The target is a DUF5666 domain-containing protein from Pseudomonadota; DUF marks a domain family whose function was unknown when it was named. The binder is an antibody Fv, a heavy and a light variable domain, and each chain is numbered sequentially from its first residue. No laboratory binding data stand behind this text: structures and effects alike are predicted.

Target sequence: MNSKIWHGLGAAGLALVLGASAALAQQPQMMRVRGTIEKVDGNTLTVKARDGVNLTIKTTDTVRVLGLAKASLADIGVDSYIGVTAMPQPDGSQKAVAIHIFTPQQRGVAEGHRPWDLQPNSTMTNAAVGSKVAAAEGNVLMMKYKGGEKKVVVTPQTSIVKVVPGEKSEIKAGAKIIIMGAAKQPDGTLQAAALYVGKDGITPPM

The site mixes greasy and charged surface. Strands supply Arg64, Leu66, Asp79, Lys162 to Val164 and Ala194 to Tyr196. A short helical stretch, Pro104 to Gln106, sits beside loops carrying Arg107, Val109, Glu111, Lys146, Pro165 and Glu167. In the starting model, heavy CDR-H3 lies along Gln105, Val109 and Tyr196, while light Tyr50 covers Val163, Val164 and Pro165. This design is the first reference.

Starting design: VH: EVQLQQSGAELVKPGASVKISCKASGYTFTNSKMNWVKQSRGKSLEWIGYINTNTDEINYNQRFKGKATLTVDKSSSTAYIQLNSLTSEDSAVYYCARLIIQEVGLNEYWGQGTSVTVSS VL: DIVMTQTTSSLSASLGDRVTISCRASQDIDYNVNWYQQKPDGTVKLLLYYAKQLDSGVPSRFSGSGSGTDYSLTISNLEPEDIATYYCQQYKSLTRTFGGGTKLEIK

Co-folded model of the target and the binder:
Amino acid sequence: MNSKIWHGLGAAGLALVLGASAALAQQPQMMRVRGTIEKVDGNTLTVKARDGVNLTIKTTDTVRVLGLAKASLADIGVDSYIGVTAMPQPDGSQKAVAIHIFTPQQRGVAEGHRPWDLQPNSTMTNAAVGSKVAAAEGNVLMMKYKGGEKKVVVTPQTSIVKVVPGEKSEIKAGAKIIIMGAAKQPDGTLQAAALYVGKDGITPPM
Amino acid sequence: EVQLQQSGAELVKPGASVKISCKASGYTFTNSKMNWVKQSRGKSLEWIGYINTNTDEINYNQRFKGKATLTVDKSSSTAYIQLNSLTSEDSAVYYCARLIIQEVGLNEYWGQGTSVTVSS
Amino acid sequence: DIVMTQTTSSLSASLGDRVTISCRASQDIDYNVNWYQQKPDGTVKLLLYYAKQLDSGVPSRFSGSGSGTDYSLTISNLEPEDIATYYCQQYKSLTRTFGGGTKLEIK
């Protein structure tokens, strides 16, 4: 329970500070990290980010590891839950740069459409596939989420991966990783409860 | 710590309906799948369905369509299962199980179970 | 529906033993299987998800293995608190299904 926000009278000053601000300002800032592990020292990782900057990432003994394995458009069917990194097109469609196929258990993760940070103007759409239609230039996926839908064009250049089991032993120097949300700590380090590791030398494409 | 508190045991007559509650505490109620599971005496666990507390998406086991209705009340952080047209075959313990939707990993918490006895 | 079969309905073993509980799916489930422990008092707990990932707080003597249609839960160094019934559950399909359970007793 953390629903003991009490009416008592503490509300006056605390509501000012704890109400809106506490939900936003006192929560750790979450950062996405893409990079290569340079060094592992117990539960402390040194990760070289895409811009060459080294980041210190703290984990725990219970850190969760999933893999990203190469997949193909054939692995995407109606009702698959996927994440699509895409570039918006003038006709309103989304041209897929990368697709990651979630496990069925992950269905519902971050459902919707939003700006993304893979490259300038990229987007991320997480949704179930409503239809898959072959076209002359590649397949079209219709994705529907609460509040909207997106037409996604998949090309031969689209990188497709799927989530697979990972092992804690894969957290080692040379591993290519993405951490979807690392918590920024006051001392400047980042804390991660989970990460994806690219299988067979794959750089996570999303 | 996340806790799920289910409503108390029910003794009901055939043909009646019953509504079991499952109140969540500890974490924000939204962004989860609330699952319901049946276990008859001496038997295995049987999945009834889930309701997504954010999107309202519901998925039923086909065997329970028409028997069970899943709902949520977001303002009270409570999920419900209503069982209709009860027969002796509906006598069982009913569990709620909350799966937190998250990118990597799994957090799943179970209620204590609610015994339903249908007797003529 | 995908049928999950645990052919062994009950097992007896000695403290300290290594025990393996098997589960077979009627079709390829691509690691989409959880393992649950149900204590005699009815309490249900997730042990492993995604075939072999330990849930938080689960002792390392529990492990999972397998692929395709065949999956296993292994308990090394059996302890008294491991008296329980163990269920596999697939979630490859939207309709989730459990195995019949394997009751573990200590000799």
């Amino acid at each position: 329970m953390n629903s003991k926000i009490w009416h008592g009278l503490g509300a006056a000053g605390l509501a000012l500070v704890l109400g809106a601000s506490a939900a936003l300002a006192q929560q750790p800032q979450m950062m996405r990290v893409r990079g290569t592990i340079e060094k592992v020292d117990g539960n402390t990782l040194t990760v070289k980010a895409r811009d060459g900057v080294n980041l210190t990432i703290k984990t725990t003994d219970t850190v969760r590891v999933l893999g990203l394995a190469k997949a193909s458009l054939a692995d995407i069917g109606v009702d698959s839950y996927i994440g699509v990194t895409a570039m918006p097109q003038p006709d309103g469609s989304q041209k897929a740069v990368a697709i990651h196929i979630f496990t069925p258990q992950q269905r519902g993760v971050a459902e919707g459409h939003r700006p993304w940070d893979l490259q300038p103007n990229s987007t991320m759409t997480n949704a179930a596939v409503g239809s898959k239609v072959a076209a002359a230039e590649g397949n079209v996926l219709m994705m529907k989420y609460k509040g909207g839908e997106k037409k996604v064009v998949v090309t031969p250049q689209t990188s497709i991966v799927k989530v697979v089991p990972g092992e804690k032993s894969e957290i080692k120097a040379g591993a290519k990783i993405i951490i979807m949300g690392a918590a920024k700590q006051p001392d400047g380090t980042l804390q991660a409860a989970a990460l994806y590791v690219g299988k067979d030398g794959i750089t996570p494409p999303m | 710590e996340v806790q799920l508190q289910q409503s108390g045991a029910e003794l009901v007559k055939p043909g009646a309906s019953v509504k079991i509650s499952c109140k969540a505490s500890g974490y924000t109620f939204t962004n989860s799948k609330m699952n319901w599971v049946k276990q008859s005496r001496g038997k295995s666990l049987e999945w009834i369905g889930y309701i997504n507390t954010n999107t309202d998406e519901i998925n039923y086991n086909q065997r329970f369509k028409g028997k069970a209705t899943l709902t949520v009340d977001k303002s009270s952080s409570t999920a419900y299962i209503q069982l209709n047209s009860l027969t002796s075959e509906d006598s069982a313990v009913y569990y709620c199980a909350r799966l937190i939707i998250q990118e990597v990993g799994l957090n799943e918490y179970w209620g204590q179970g609610t015994s339903v006895t249908v007797s003529s | 529906d995908i049928v999950m079969t645990q052919t062994t309905s009950s097992l007896s073993a000695s403290l300290g033993d290594r025990v393996t509980i098997s589960c077979r799916a009627s079709q390829d489930i691509d690691y989409n299987v959880n393992w649950y422990q149900q204590k005699p008092d009815g309490t249900v707990k997730l042990l492993l998800y995604y075939a072999k990932q330990l849930d938080s707080g689960v002792p390392s003597r529990f492990s999972g293995s397998g692929s395709g249609t065949d999956y296993s839960l292994t308990i090394s160094n059996l302890e008294p608190e491991d008296i329980a019934t163990y269920y596999c559950q697939q979630y490859k399909s939207l309709t989730r299904t459990f195995g019949g359970g394997t009751k573990l007793e200590i000799k």

What happens when heavy E103Q, in CDR-H3, is paired with light D55E, in CDR-L2? Glu103 packs on target Val109, Met180 and Tyr196, and hydrogen-bonds to Tyr196 through both backbone and side chain. Its backbone also reaches Gln106. Light Asp55 only grazes Arg64. The pair is predicted to stabilize the complex, and this variant becomes the reference. Gln103 keeps the backbone bonds and the packing on Val109 and Met180, but loses its side-chain contacts with Tyr196; Glu55 still only grazes Arg64. These contacts don't explain the gain, and the two edits can't be separated.

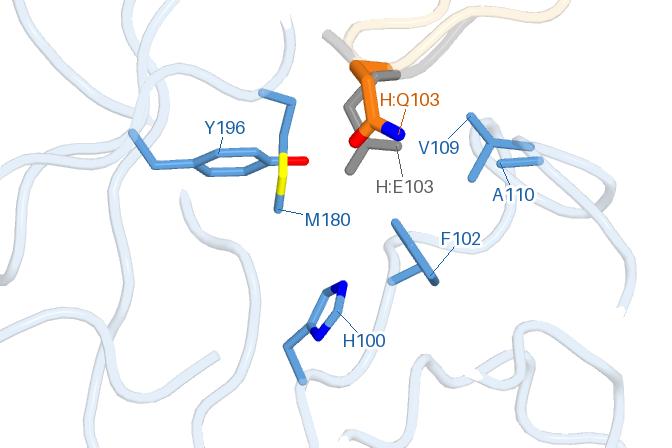
Heavy E103Q, with the old side chain in gray, the new one in orange and target residues including Val109, Met180 and Tyr196 in blue. The close-ups each come from a single predicted structure, whose polar contacts are dashed; a bond that most other predictions lack is treated as absent in the text.

Can heavy position 55, in CDR-H2, carry a lysine? Thr55 lightly touches target Glu111 and Lys146, and the edit is T55K. The variant is predicted to destabilize the complex strongly, so the reference stands. The model finds no dependable placement for Lys55. A likely reason is repulsion from Lys146, which apparently outweighs any attraction to Glu111.

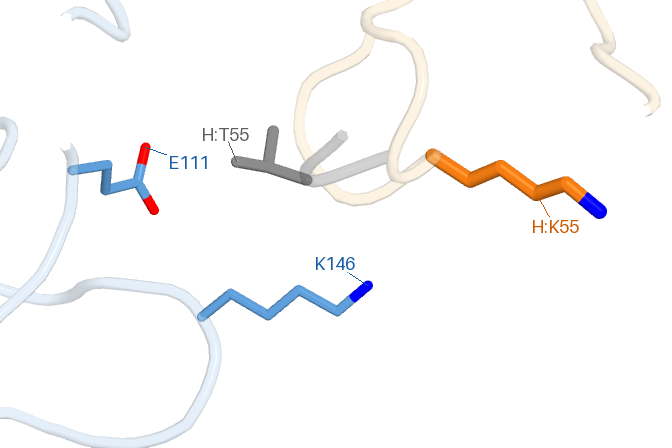
Heavy T55K laid onto the earlier design's pose, near target Glu111 and Lys146.

Does heavy position 57, also in CDR-H2, need its charge? Glu57 forms a salt bridge with target Arg107, and E57V replaces it with a small greasy side chain. A large destabilization of the complex is predicted, and the reference is kept. No trustworthy contacts remain to read for Val57. Valine cannot pair with Arg107, which probably matters here.

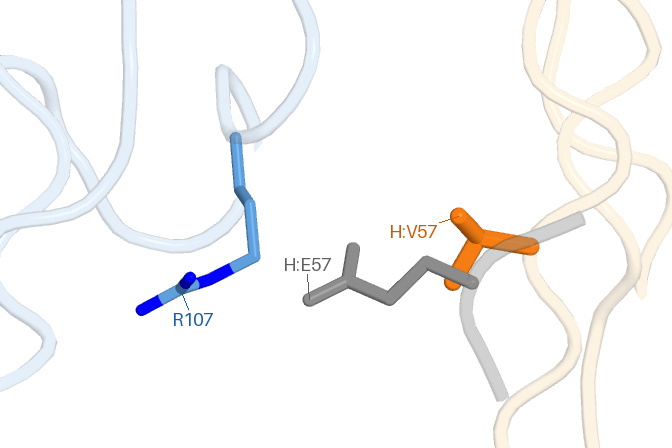
Heavy E57V beside target Arg107.

What do larger side chains do at two small positions? Heavy G105K changes a CDR-H3 glycine with no lasting target contact, and light S56Y changes a CDR-L2 serine that just brushes Arg64. Together they are predicted to destabilize the complex by a wide margin; the reference is unchanged. Neither new residue is placed reliably. Added bulk may be the trouble, but the pair doesn't show which edit is responsible.

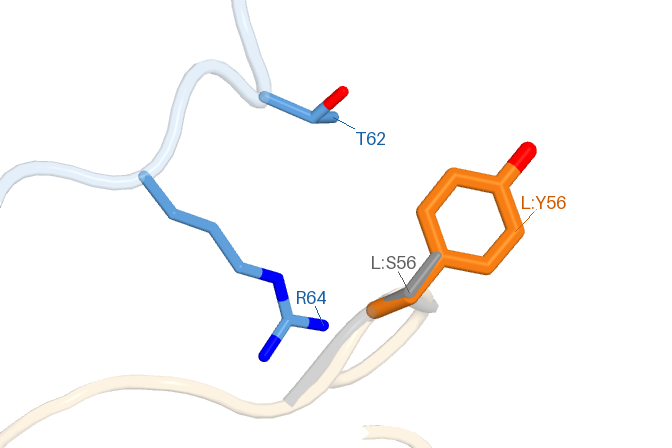
Light S56Y near target Thr62 and Arg64.

Would a polar but uncharged residue serve at heavy position 57? E57T swaps the glutamate that pairs with target Arg107 for threonine. Again the complex is predicted to be strongly destabilized, and the reference holds. The modelled interface is too uncertain to give Thr57 a contact. Like valine, threonine has no charge to offer Arg107, so the two variants support the same inference.

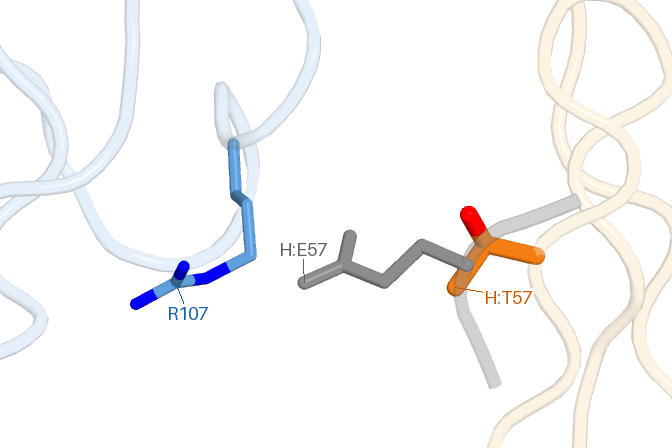
Heavy E57T beside target Arg107.

How does an aromatic ring fare at heavy position 99? In CDR-H3, Leu99 packs against target Gln105, and L99F gives it a larger, flat side chain. This variant, too, is predicted to destabilize the complex greatly, leaving the reference in place. Phe99 has no well-defined position in the model. Both residues are greasy, so size is the likelier problem.

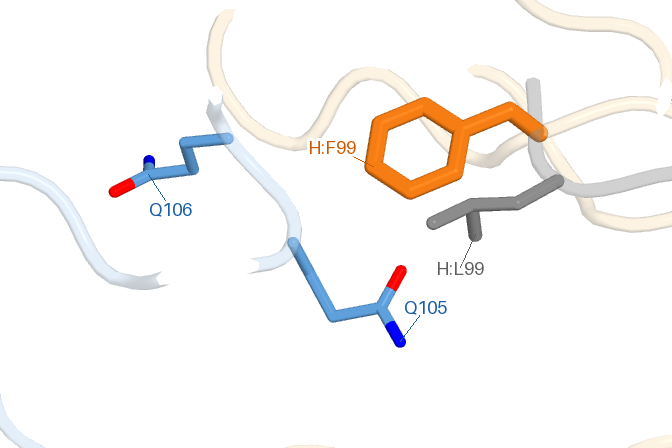
Heavy L99F near target Gln105 and Gln106.

What does a negative charge do at heavy position 107, near the end of CDR-H3? Asn107 lightly touches target Arg64, and the edit is N107D. The prediction is a severe destabilization of the complex, so the reference carries on. The model can't settle where Asp107 goes. An acid near an arginine might be expected to help, and the contacts don't say why it doesn't.

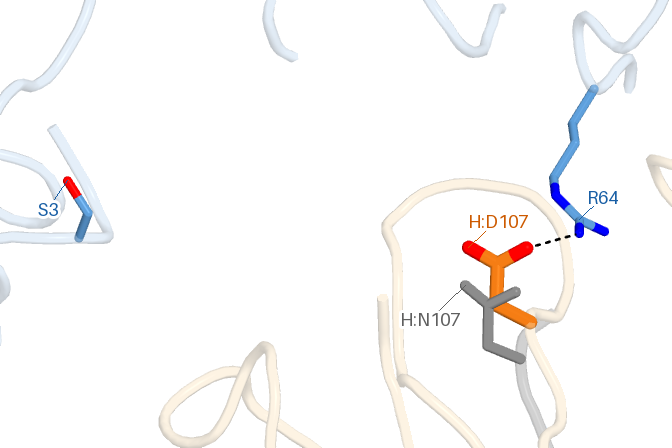
Heavy N107D near target Arg64 and Ser3.

Can the light chain trade polarity for grease at its rim? Q53L, in CDR-L2, replaces a side chain that hydrogen-bonds to the backbone of target Gly166. L94I, in CDR-L3, reshapes a leucine that brushes Asp79 and Arg107. The pair is predicted to destabilize the complex, though less drastically than the variants just before it, and the reference stays. Leu53 now packs on Leu66, while Ile94 only skims Asp79. The pose shifts: heavy Val104 gains Leu195 and light Tyr49 packs on Arg64, but heavy Asn54 loses its backbone bond to Lys146 and light Tyr91 leaves Pro104. Leucine's side chain can't replace glutamine's hydrogen bond, a plausible part of the cost.

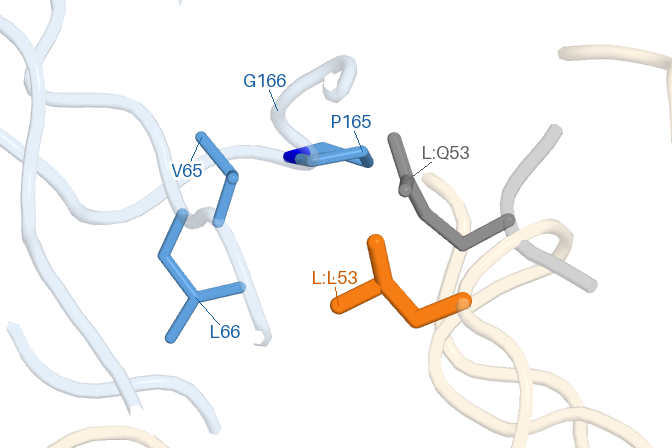
Light Q53L near target Leu66, Pro165 and Gly166.

What if two CDR-L1 residues change at once? Light D30T alters an aspartate in a salt bridge with target Lys162, and light N34H alters an asparagine that grazes Gln105. The complex is predicted to be heavily destabilized, and the reference survives. Neither new side chain gets a firm position. Threonine can't supply the charge that pairs with Lys162, a likely contributor, though N34H may share the blame.

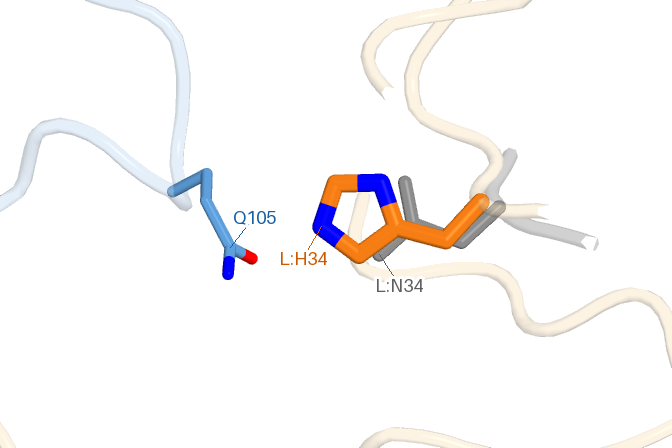
Light N34H near target Gln105.

How do heavy Q102T, in CDR-H3, and light N32M, in CDR-L1, behave together? Gln102 makes slight contact with target Arg64 and Val109, while Asn32 packs on Pro104. Predicted destabilization of the complex is again large, and the reference doesn't change. The model gives no reliable view of Thr102 or Met32. With both edits made together and no contacts to compare, the cause stays open.

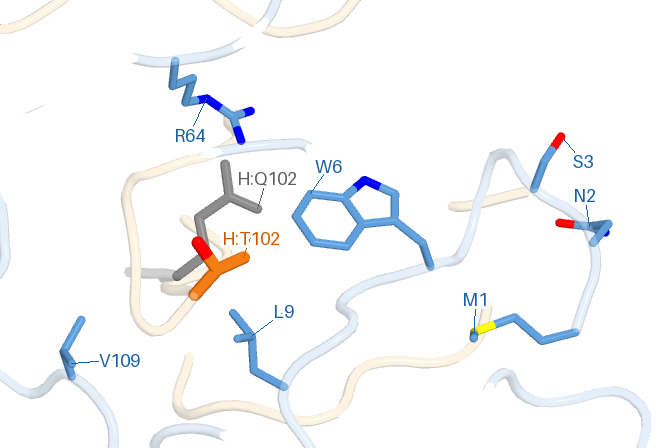
Heavy Q102T in a region that includes target Arg64 and Val109.

Do extra positive charges suit the centre of the site? Heavy N31R, in CDR-H1, starts from a residue without a steady target contact; light N34K, in CDR-L1, starts from one that skims Gln105. Both edits together are predicted to destabilize the complex strongly, so the reference remains. No clear placement emerges for either residue. The site already holds several lysines and arginines, so repulsion is a reasonable suspicion, but not one the pair can assign to either edit.

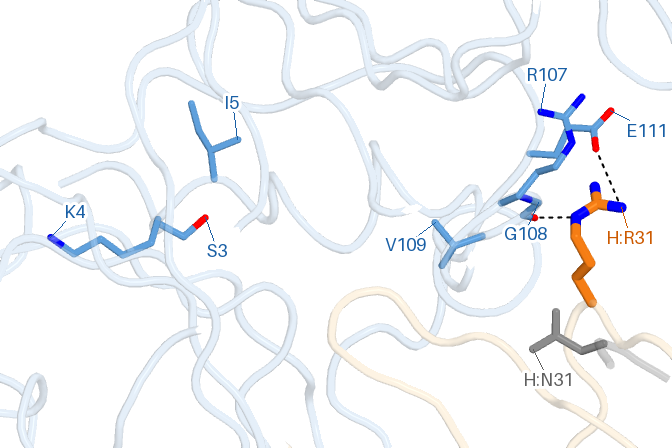
Heavy N31R near target Arg107, Val109 and Glu111.

Does light Tyr31, in CDR-L1, use its hydroxyl? Its ring packs on target Pro165, and Y31F removes only the hydroxyl. The complex is predicted to be neither stabilized nor destabilized to any notable degree, and the reference is retained. Phe31 packs on Pro165 as before. The ring probably does the work here.

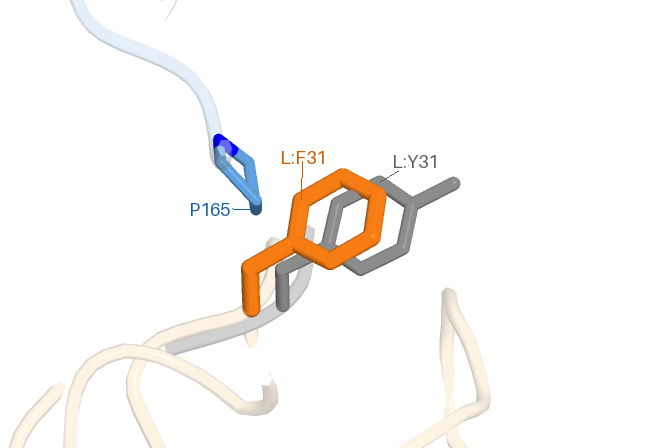
Light Y31F against target Pro165.

What does a long, positively charged side chain do at light position 94? Leu94, in CDR-L3, brushes target Asp79 and Arg107, and the edit is L94R. This variant is predicted to stabilize the complex and becomes the new reference. Arg94 forms a salt bridge with Asp79 and packs on Arg107, despite sharing its charge, while heavy Lys33 stops packing on Arg107. The new pairing with Asp79 is the likely benefit.

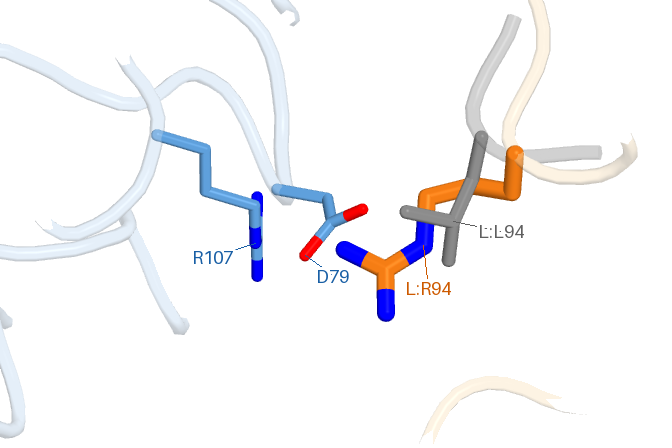
Light L94R between target Asp79 and Arg107.

How much rests on light Tyr50, in CDR-L2? It packs on target Leu66, Thr103, Val164 and Pro165, and its side chain hydrogen-bonds to the backbone of Val163. Y50K is tried alongside N34P, in CDR-L1, where Asn34 grazes Gln105. The two are predicted to destabilize the complex severely, and the reference is kept. The model can't place Lys50 or Pro34 with any assurance. Lysine lacks the aromatic ring that covers this greasy patch, a probable loss, though proline could also be at fault.

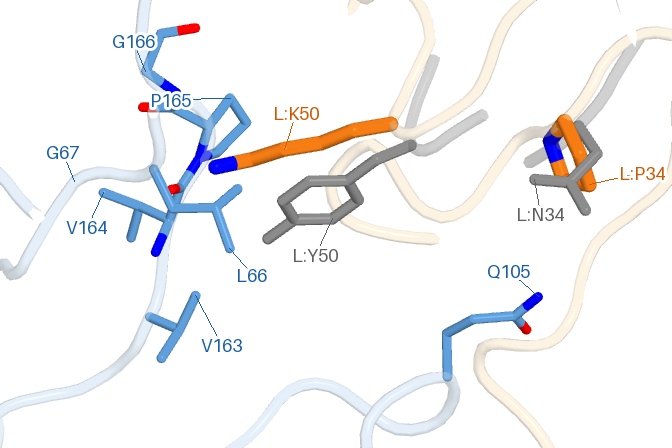
Light Y50K and N34P laid onto the earlier design's pose, near target Leu66, Val163, Val164 and Pro165.

Can heavy position 107 hold a large aromatic? Asn107 makes only light contact with target Arg64, and N107W introduces tryptophan. A strong destabilization of the complex is predicted, so the reference stays put. Trp107 does pack on Arg64, but heavy Val104 gives up its own packing there, and heavy Lys74 moves away from the like-charged Lys146. That exchange doesn't account for so large a drop.

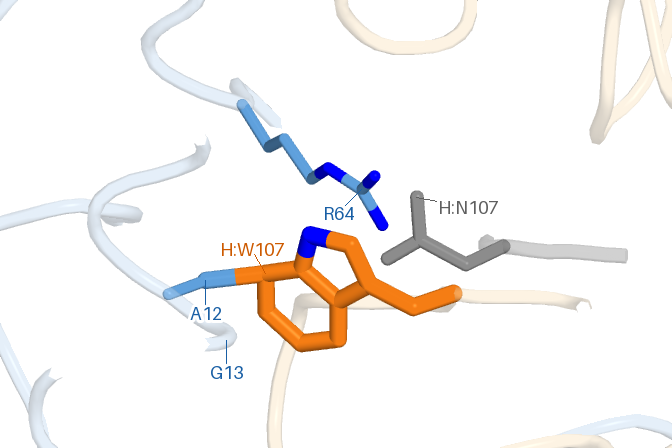
Heavy N107W near target Arg64, Ala12 and Gly13.

What do acids do at heavy 106 and light 32? Heavy L106E, in CDR-H3, replaces a leucine that packs on target Gln105 and whose backbone bonds to Arg64. Light N32D, in CDR-L1, replaces an asparagine packed on Pro104. The pair is predicted to destabilize the complex heavily, leaving the reference as it was. Neither acid has a dependable position. Glutamate is a poor stand-in for leucine's greasy packing, which may contribute, but the edits aren't separated.

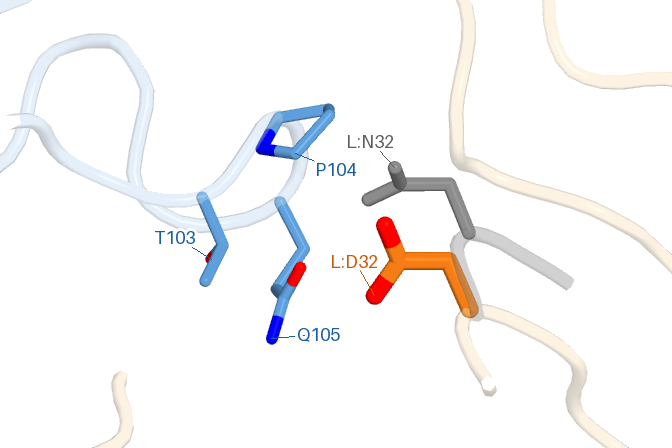
Light N32D near target Thr103, Pro104 and Gln105.

Does heavy position 33, in CDR-H1, need its lysine? The Lys33 side chain hydrogen-bonds to the backbone of target Gln105 and Arg107, and K33Q makes it neutral. The variant is predicted to stabilize the complex and takes over as the reference. Gln33 merely touches Arg107. Elsewhere, heavy Ile101 packs on Gln106, and the backbones of heavy Gln102 and Val104 bond to Gln106 and Arg64. In exchange, Val104 stops packing on Arg64, light Tyr50 on Leu66, and light Lys52 loses its salt bridge with Glu167. Less positive charge beside Arg107 may explain the gain.

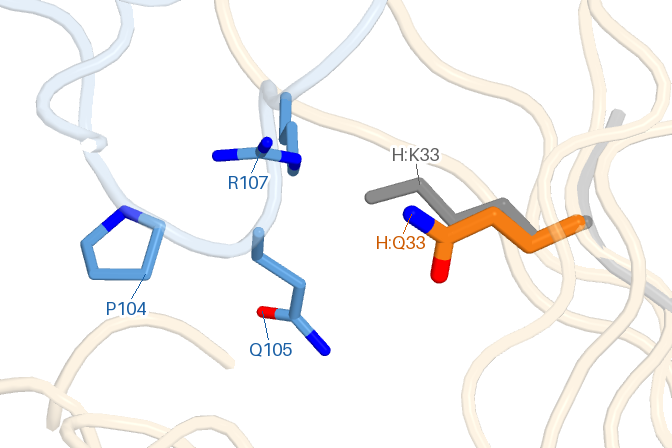
Heavy K33Q near target Gln105 and Arg107.

That last variant is the best design overall. It carries heavy K33Q and E103Q with light D55E and L94R, and is predicted to be far more stable in complex than the starting design.

Final design: VH: EVQLQQSGAELVKPGASVKISCKASGYTFTNSQMNWVKQSRGKSLEWIGYINTNTDEINYNQRFKGKATLTVDKSSSTAYIQLNSLTSEDSAVYYCARLIIQQVGLNEYWGQGTSVTVSS VL: DIVMTQTTSSLSASLGDRVTISCRASQDIDYNVNWYQQKPDGTVKLLLYYAKQLESGVPSRFSGSGSGTDYSLTISNLEPEDIATYYCQQYKSRTRTFGGGTKLEIK

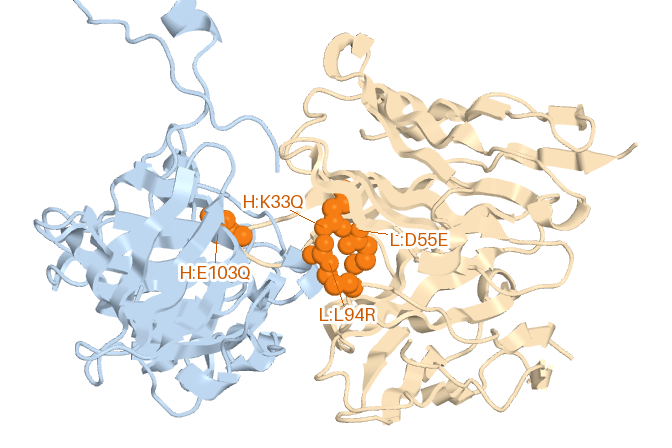
The whole final complex, with the target in pale blue, the binder in pale orange and the side chains that differ from the start as orange spheres.

What do the predictions favor against this target? Charge should be matched locally. Heavy 57 wants an acid facing Arg107, since valine and threonine each fail alone. Light 94 favors arginine, which reaches Asp79. Light 30 probably wants its aspartate opposite Lys162, though its only test came with a second edit. Heavy 33 does better neutral than positive, and a lysine at heavy 55, near Lys146, is best avoided.

Greasy contacts need the right shape. Heavy 99 favors leucine over phenylalanine against Gln105, and heavy 106 probably wants leucine too, though glutamate was tried there only in a pair. Light 31 needs an aromatic ring on Pro165, with or without the hydroxyl. Light Tyr50 looks valuable over Val163, Val164 and Pro165, again with the doubt of a paired test.

Light contact doesn't mean freedom to change. Heavy Asn107 tolerates neither aspartate nor tryptophan, and every variant that alters light Asn34 does badly, always with a partner edit. Glutamine at heavy 103 and glutamate at light 55 are favored as a pair, with their separate shares unknown.